Side-chain swaps in a minibinder against a cytochrome c-type biogenesis protein H TPR domain

A tryptophan lay among the helices that formed the binding site, flanked by tyrosines and bordered by arginines and polar side chains. The target was a cytochrome c-type biogenesis protein H TPR domain-containing protein from Gammaproteobacteria, and the binder was a helical protein of 75 residues. All structures and effects described here came from prediction rather than measurement, and real binding may differ.

Target sequence: MGHEPQNTVRRPEPPQAVPEEMLMSASELNQKRIKEIQDKLREDTQNGELWYALGNAYMYSSEFENAGTAFLYALRLAPEPQSNIYSAMATASYYQEKQHFTPQSQAWLEQALALDKNNISALMLLASDYFLSARYQRAIDTWQQVLDTERTDLDRVEIINAINRAKAFI

Starting binder sequence: MTVEEFNKKAEEVLEELLAEAGNYDKEEYPKVAFDKADELFDQVDEDDFSDQEQNNMFIKVFAAAFMALDAYEAQ

A model of the two together, with the target as the first chain:
């Protein structure tokens, strides 16, 4: 008794043991997300927010050149300059160049901070670069600037830990 | 079709696009570039490529097409 499948509430479905998404890796799921965003763009190619979402999806898969491409189109389509698009482009370029700034990506980072001096993504990237290049006091000062923003969405423990790691080198 | 053959066809599409770039307004560029990528992709058997390969091939053609249109506009 009571052995019938739950699908009597909805139209019948073919039997299957496991949904496809449960068998897919995070990387494979992200590639399907990229395809879904591209499908939406096909119907709305002038949507800068979709281009920005596409850039972030490529960042997740570490496809930095493709991410930078998507962010540039998001920037072109934005009605006004946006600090977050500039910092995203700088970040994509930084990792594409194996954690180095170029003159172009430095300019994008500077533009992001000119538009919003408290752009968290930009400050965190800059602090990380200071740390990697052994400029520990500058890294500490930059992470402290992030903490001083009074933003409630920060991972403060991780930032404090980063500061403490850098203090060990000065 | 191989990725190398696709890339060669993409270069031909881009040359044609640059030659006709003056026919489009700047506001049309994202859709024109997207349509060119779609047109080329109609020639591809999607069973030959993974999702990641398909996604990468598509955005590369789109980016190159958009850059060609931008270069024409900037003259």
């Amino acid at each position: 008794m009571g052995h019938e499948p739950q699908n009597t509430v909805r139209r019948p479905e073919p039997p299957q043991a496991v949904p496809e998404e449960m068998l897919m890796s995070a990387s494979e799921l992200n590639q399907k997300r990229i395809k879904e965003i591209q499908d939406k763009l096909r119907e709305d190619t002038q949507n800068g927010e979709l281009w920005y979402a596409l850039g972030n999806a490529y960042m997740y898969s570490s496809e930095f050149e493709n991410a930078g491409t998507a962010f540039l189109y998001a920037l072109r389509l934005a009605p006004e300059p946006q600090s977050n698009i500039y910092s995203a482009m700088a970040t994509a370029s930084y990792y594409q160049e194996k954690q180095h700034f170029t003159p172009q990506s430095q300019a994008w980072l500077e533009q992001a901070l000119a538009l919003d001096k408290n752009n968290i993504s930009a400050l965190m990237l800059l602090a990380s670069d200071y740390f990697l290049s052994a400029r520990y006091q500058r890294a500490i000062d930059t992470w402290q600037q992030v903490l001083d923003t009074e933003r409630t969405d920060l991972d403060r423990v991780e930032i404090i830990n980063a500061i403490n790691r850098a203090k060990a080198f000065i | 079709m191989t990725v190398e053959e696709f890339n060669k066809k993409a270069e031909e599409v881009l040359e044609e696009l640059l030659a006709e770039a003056g026919n489009y307004d700047k506001e049309e560029y994202p859709k024109v570039a997207f349509d060119k990528a779609d047109e080329l992709f109609d020639q591809v058997d999607e069973d030959d490529f993974s999702d990641q390969e398909q996604n990468n091939m598509f955005i590369k053609v789109f980016a190159a097409a958009f850059m060609a249109l931008d270069a024409y506009e900037a003259q």

In the starting model, the binder's second helix lay against target L41, R42, T45 and W51. Its third helix ran from target Q31 and K35, past Y58 and N66, to Y73 and R76. Each variant was made by swapping binder residues in the best design so far, called the reference, and was compared with it.

(1) F34Y and F66W together were expected to hurt severely. Binder F34, in the second helix, had rested against target L41, R42, T45 and W51, while binder F66, in the third, had met target Y73 and R76. The variant gave no reliable binding pose, so no new contacts could be read. An added hydroxyl or a larger ring may have crowded these surfaces, but the swaps were not separated.

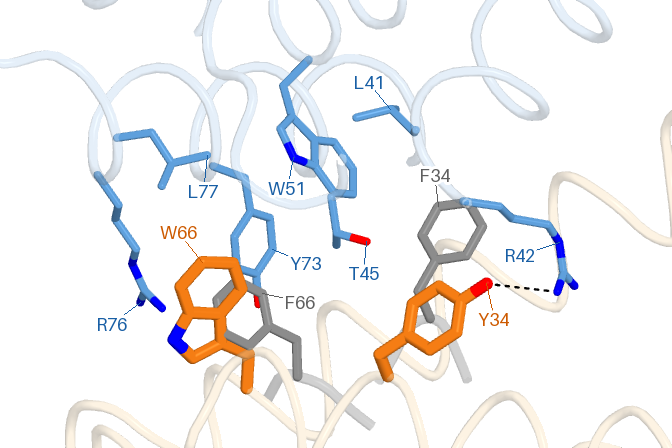
Binder swaps F34Y and F66W near target L41, R42, T45, W51, Y73, R76 and L77, with old side chains in gray, new ones in orange and target residues in blue. Here and below, any dashes link polar atoms that lie close in one sampled model; the text goes by what most predictions agree on, which may be fewer bonds.

(2) Q52L was computed to be strongly unfavorable. Binder Q52, near the start of the third helix, had leaned on target Q31, and with leucine the complex could not be modelled with confidence. Leucine has no side-chain hydrogen-bonding group and may have been a poor match for this polar end of the site.

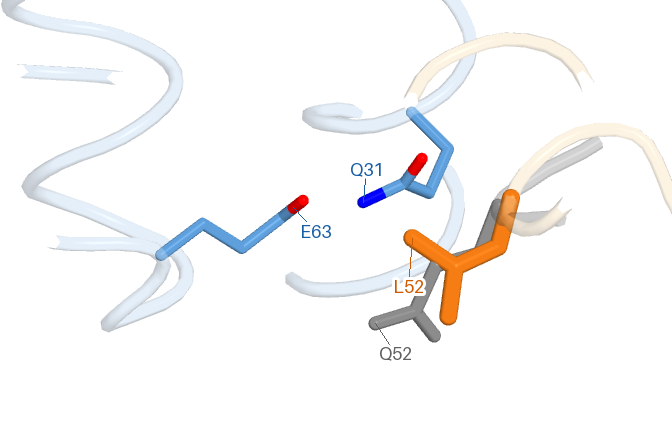
Binder swap Q52L with target Q31 and E63.

(3) Pairing D38I with N56E was expected to hurt greatly. Binder D38 had formed a salt bridge with target R42, and binder N56 a hydrogen bond with target N66. No dependable pose remained. Isoleucine offered the arginine no polar partner, and glutamate brought a negative charge near target E63, so either could have been responsible.

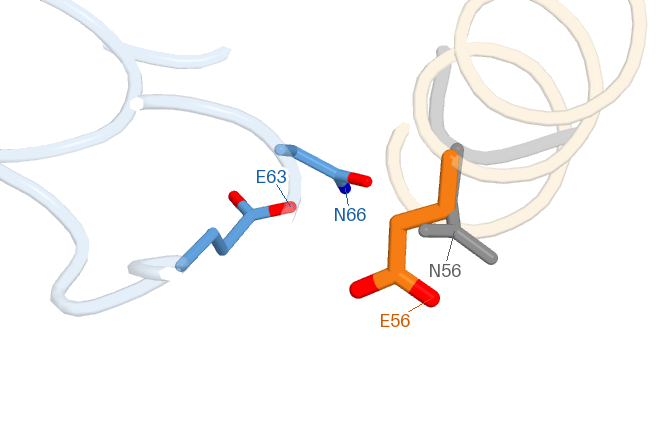
Binder swap N56E with target E63 and N66.

(4) For F34Y with Q52R, the computed effect was highly unfavorable. The swaps altered the ring lying against target L41 and W51 and put a long, positive side chain where the binder had touched target Q31. The binder's placement became uncertain. Both positions had already featured in unfavorable variants, so suspicion fell on both.

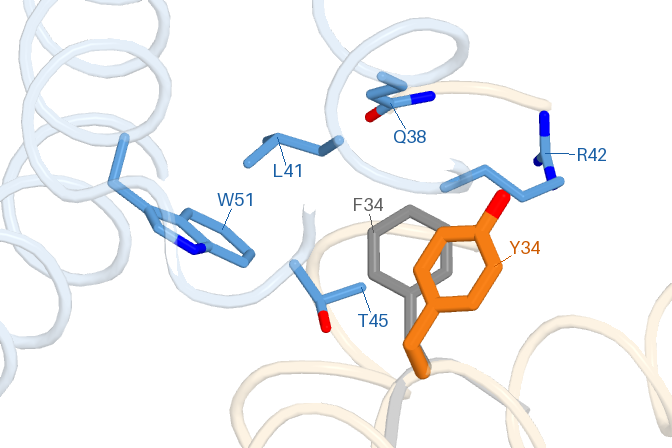
Binder swap F34Y, overlaid on the reference pose, with target Q38, L41, R42, T45 and W51.

(5) D38N combined with N55D was expected to hurt badly. The first swap removed the charge facing target R42. The second affected a well-connected residue in the third helix: binder N55 had hydrogen-bonded to the side chain and backbone of target Q31, touched target I34, and bonded through its own backbone to target Y58. No credible pose was found. Aspartate cannot donate a side-chain hydrogen bond to a backbone carbonyl, which offered one possible explanation.

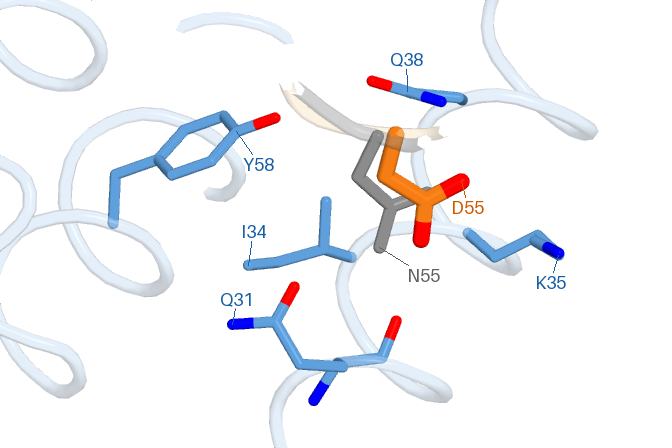
Binder swap N55D, overlaid on the reference pose, with target Q31, I34, K35, Q38 and Y58.

(6) On its own, N55Q was computed to be very unfavorable. Glutamine kept the amide that had engaged target Q31 but extended it by one methylene group, and the model no longer settled on a pose. This suggested that reach mattered as well as chemistry in the space between target Q31, I34 and Y58.

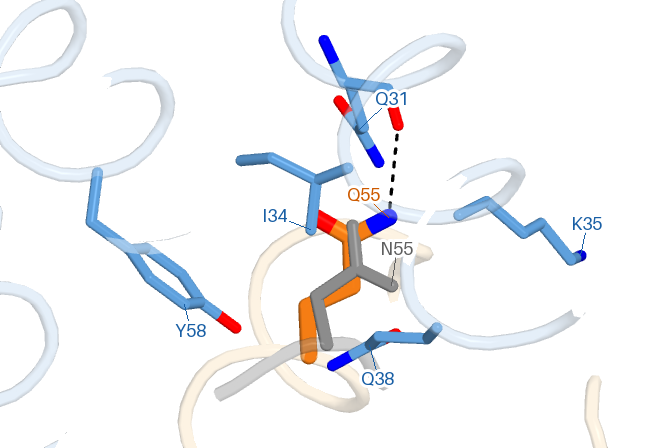
Binder swap N55Q with target Q31, I34, K35, Q38 and Y58.

(7) A large unfavorable effect was computed for D70R. Binder D70, late in the third helix, had made a salt bridge with target R76, and the variant had no trustworthy pose. The likely cause was the replacement of an attracting charge pair with two arginines facing each other.

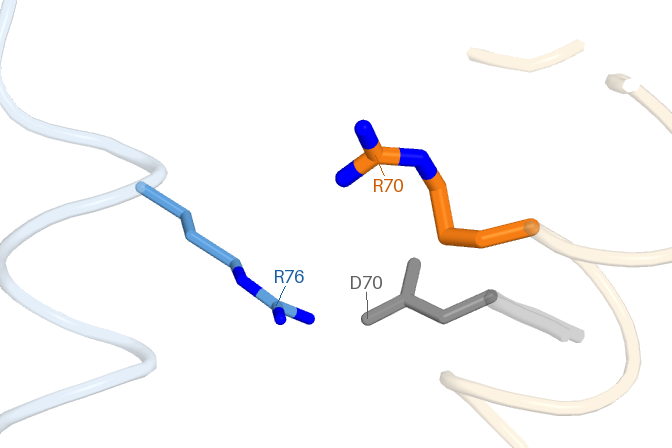
Binder swap D70R with target R76.

(8) E27R and I59V were jointly expected to hurt a great deal. Binder E27, in a loop, had bonded to target Q46 through its backbone, which arginine could in principle also do. Binder I59, in the third helix, had nestled against target Y58, N66 and T69. The resulting complex was too uncertain to interpret. The shorter valine may have underfilled that space, although the charge reversal could also have contributed.

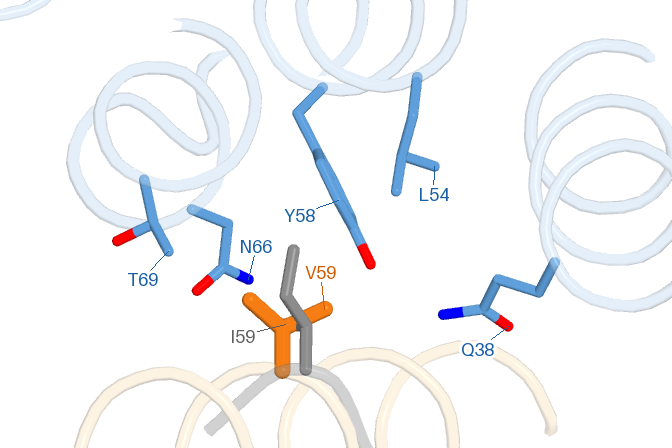
Binder swap I59V with target Q38, L54, Y58, N66 and T69.

(9) K31E with F58Y was computed to be markedly unfavorable. Binder K31, in the second helix, had only grazed target T45, and binder F58, in the third, had only brushed target Q38 and R42. The variant nevertheless lacked a reliable pose, a result these faint contacts did not explain.

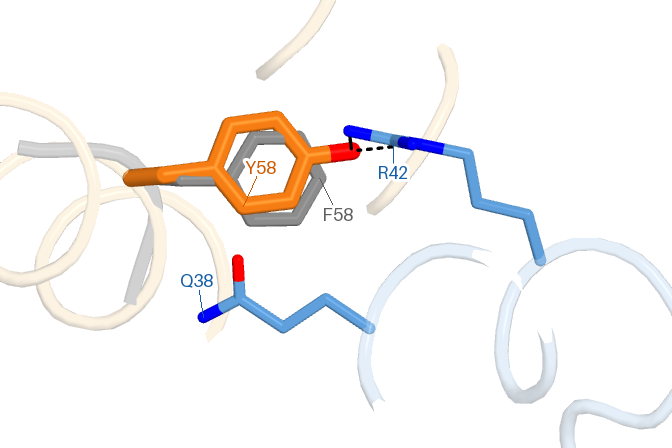
Binder swap F58Y with target Q38 and R42.

(10) Introducing Q52N and A63I was expected to hurt severely. Asparagine shortened the side chain that had met target Q31, while isoleucine added branched bulk where binder A63 had come just within reach of target T69 and Y73. The binder could not be placed with confidence. Either lost reach or crowding was a plausible cause.

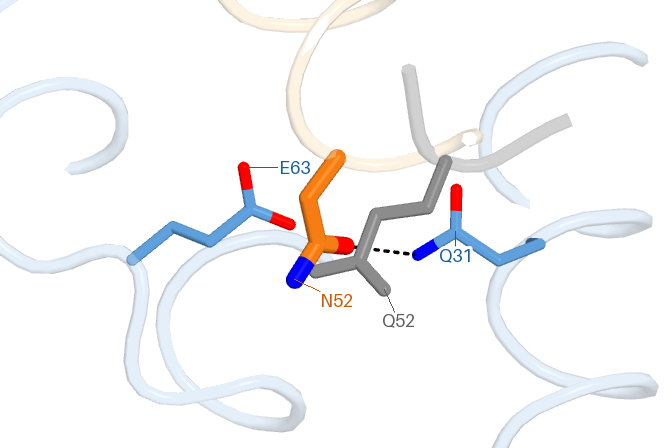
Binder swap Q52N with target Q31 and E63.

(11) D38N together with E73D was computed to be strongly favorable. Binder N38 traded the salt bridge with target R42 for hydrogen bonds involving that residue's side chain and backbone, a role suited to an amide that can both donate and accept. Binder position 73, previously without a steady contact, now lightly touched target R76. Binder F41 also came against target R42, binder F34 shifted from target L41 and R42 toward Q46 and Y73, and binder E27 lost its bond to target Q46.

Neither swap could be credited alone, but the result pointed to N55D as the likelier problem in variant 5. This variant became the reference, carrying both swaps forward.

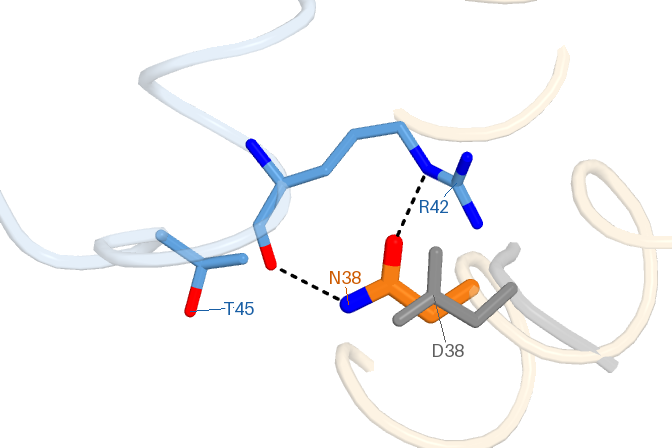
Binder swap D38N with target R42 and T45, the old binder overlaid on the new pose.

(12) I59N was expected to hurt greatly. The isoleucine had lain against target Y58, N66 and T69, and no convincing pose survived its replacement with a polar amide. Together with the valine of variant 8, this suggested a need for a nonpolar side chain large enough to fill the space.

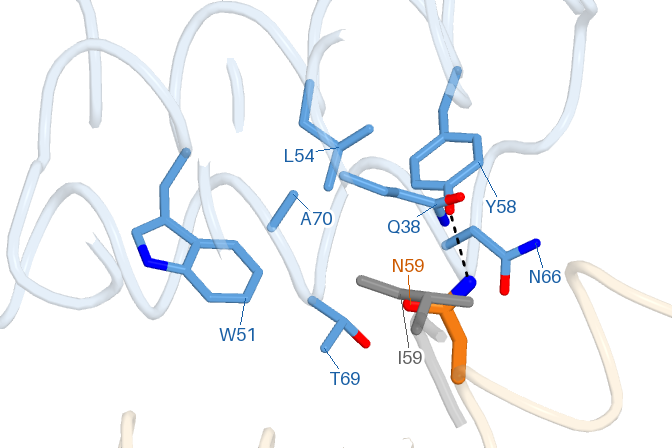
Binder swap I59N with target Q38, W51, L54, Y58, N66, T69 and A70.

(13) F62Y with F66P was computed to be about neutral. In the third helix, binder Y62 kept the phenylalanine's contact with target W51 but not with T45, and binder P66 still met target Y73 and R76 but not L72. Farther away, binder Q52 and N55 gained hydrogen bonds to target E63 while giving up some contacts around target Q31 and I34. Proline usually strains a helix, so gains may have offset losses. The reference was retained.

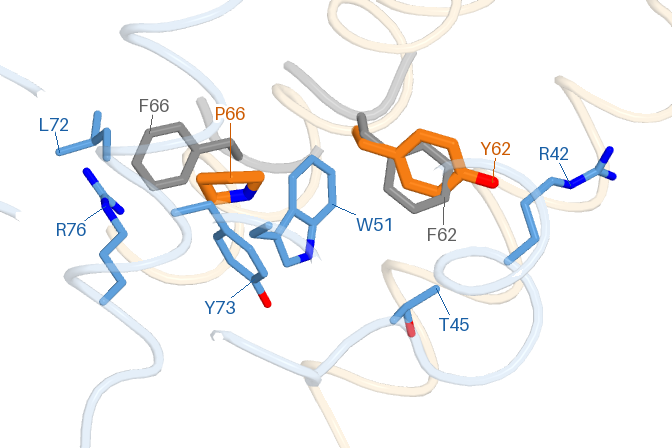
Binder swaps F66P and F62Y with target R42, T45, W51, L72, Y73 and R76.

(14) The combination of N55L and D70W was computed to be highly unfavorable. In the reference, binder N55 had hydrogen-bonded to target Q31 and Q38, and binder D70 had paired with target R76. Neither replacement could reproduce those side-chain interactions, and the pose became unreliable. The outcome agreed with the earlier variants at both positions without apportioning the loss.

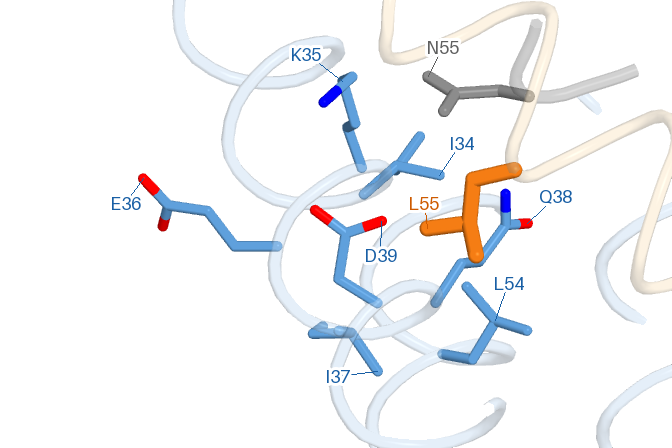
Binder swap N55L, overlaid on the reference pose, with target I34, K35, E36, I37, Q38, D39 and L54.

(15) V13I and K31E together were expected to help. These positions, in the first and second helices, had no steady target contact before or after. Elsewhere, binder D51 gained salt bridges with target K32 and K35, and the backbone of binder A63 bonded to target Y73. Binder F34 lost contact with target Y73, and binder F66 with target L72.

Any benefit was presumably indirect, through the binder's internal packing or overall charge. The result also made F58Y the stronger suspect in variant 9, although the background had changed. Both swaps entered the new reference.

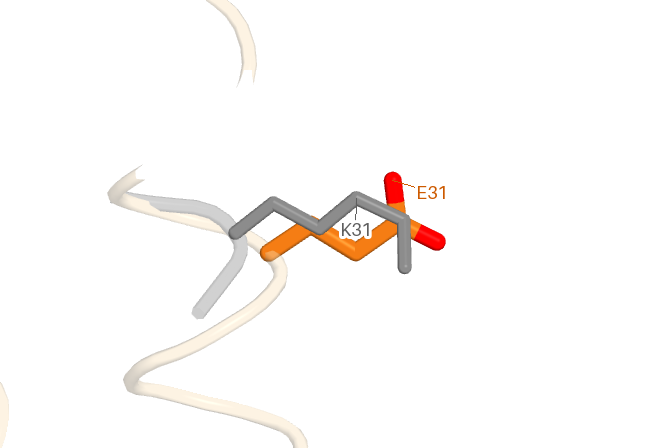
Binder swap K31E, with no target residue near enough to be drawn.

(16) The computed effect of A63S was unfavorable. The backbone hydrogen bond from this third-helix position to target Y73 disappeared, and the serine only skimmed target T69 and Y73, although binder I59 gained contact with target Y58. Serine is more polar than alanine and less inclined to form a helix, which may have disturbed the close approach. The swap was not kept.

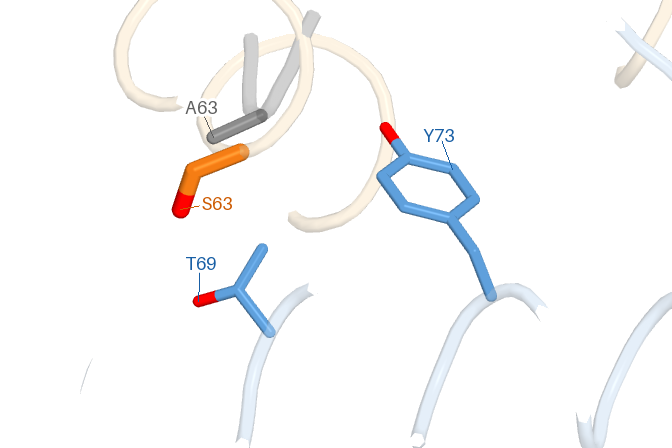
Binder swap A63S with target T69 and Y73.

(17) P30F with F58N was expected to make little difference. Binder F30, in the second helix, lay against target T45 and Q46, where proline had scarcely reached Q46. Binder F58 had by now settled against target Q38, L41, R42 and W51, of which N58 retained only Q38. Binder F62 picked up target L41, while binder N38 lost some hydrogen bonding to target R42. Packing gained at one position may have balanced packing lost at the other, and the reference stood.

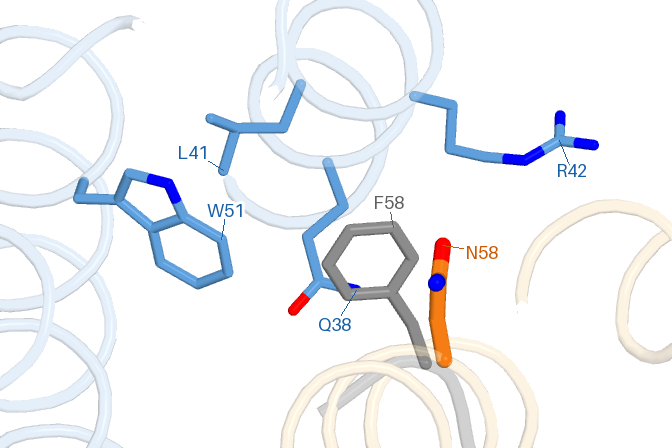
Binder swap F58N with target Q38, L41, R42 and W51.

(18) F62M was computed to be favorable. Methionine kept the contact with target W51 and gave up that with T45. Toward the start of the same helix, binder Q52 moved from target Q31 to hydrogen-bond with target E63. Binder D51 came against target Q31 but lost its salt bridge with target K32, and binder N55 released the backbone of target Q31.

A flexible nonpolar side chain may have let the helix settle more comfortably against the tryptophan. Similar shifts had accompanied the neutral variant 13, however, so the contacts did not fully explain the gain. The swap was kept.

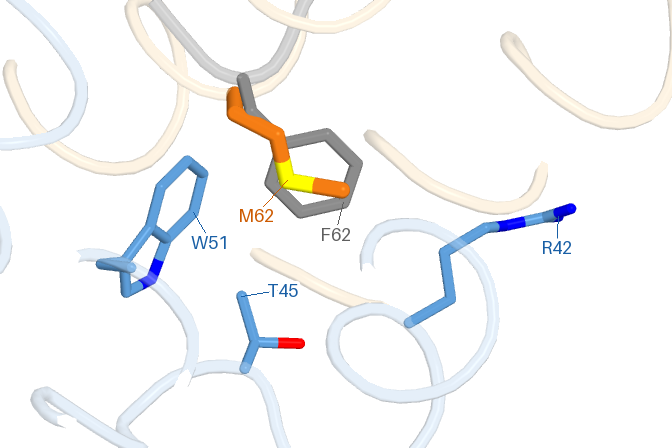
Binder swap F62M with target R42, T45 and W51.

Variant 18 was the best design overall, carrying V13I, K31E, D38N, F62M and E73D. It was computed to be far more favorable than the starting binder, and its interface was predicted with confidence.

Final binder sequence: MTVEEFNKKAEEILEELLAEAGNYDKEEYPEVAFDKANELFDQVDEDDFSDQEQNNMFIKVMAAAFMALDAYDAQ

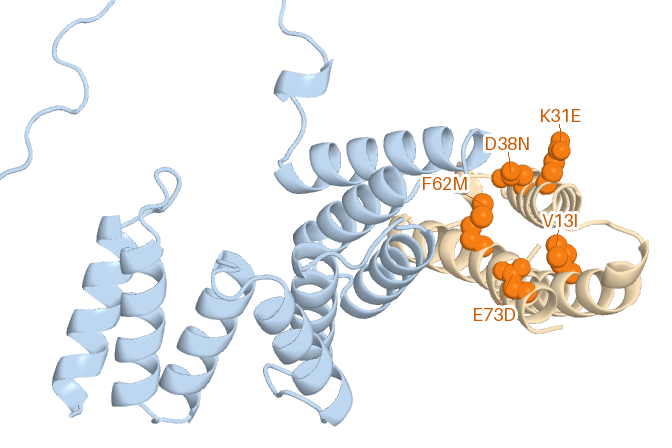
The final complex, with the target in pale blue, the binder in pale orange and side chains that differ from the start as orange spheres.

Overall, the predictions favored a nonpolar center with polar partners around it. In the final model, binder F58, M62 and F66 gathered around target W51, and binder I59 lay against target Y58, N66 and T69. Methionine was preferred to phenylalanine at binder position 62, and alanine to serine at 63. The rings at 58 and 66 were replaceable in particular pairs of swaps, without a net gain.

At one end of the site, the predictions favored binder Q52 and N55, whose amides served target Q31, Q38 and E63, with binder D51 opposite target K35. At the other, they favored acidic side chains, binder D70 and D73, facing target R76. Target R42 was met by binder N38, F41 and D42, while binder F34 covered target T45 and Q46.

The clearest things to avoid, by these predictions, were a longer side chain at binder position 55, leucine at 52, a small polar residue at 59 and a positive charge at 70. Tyrosine at 34 or 58, tryptophan at 66 and isoleucine at 63 also warranted caution, although each was tested only alongside another swap.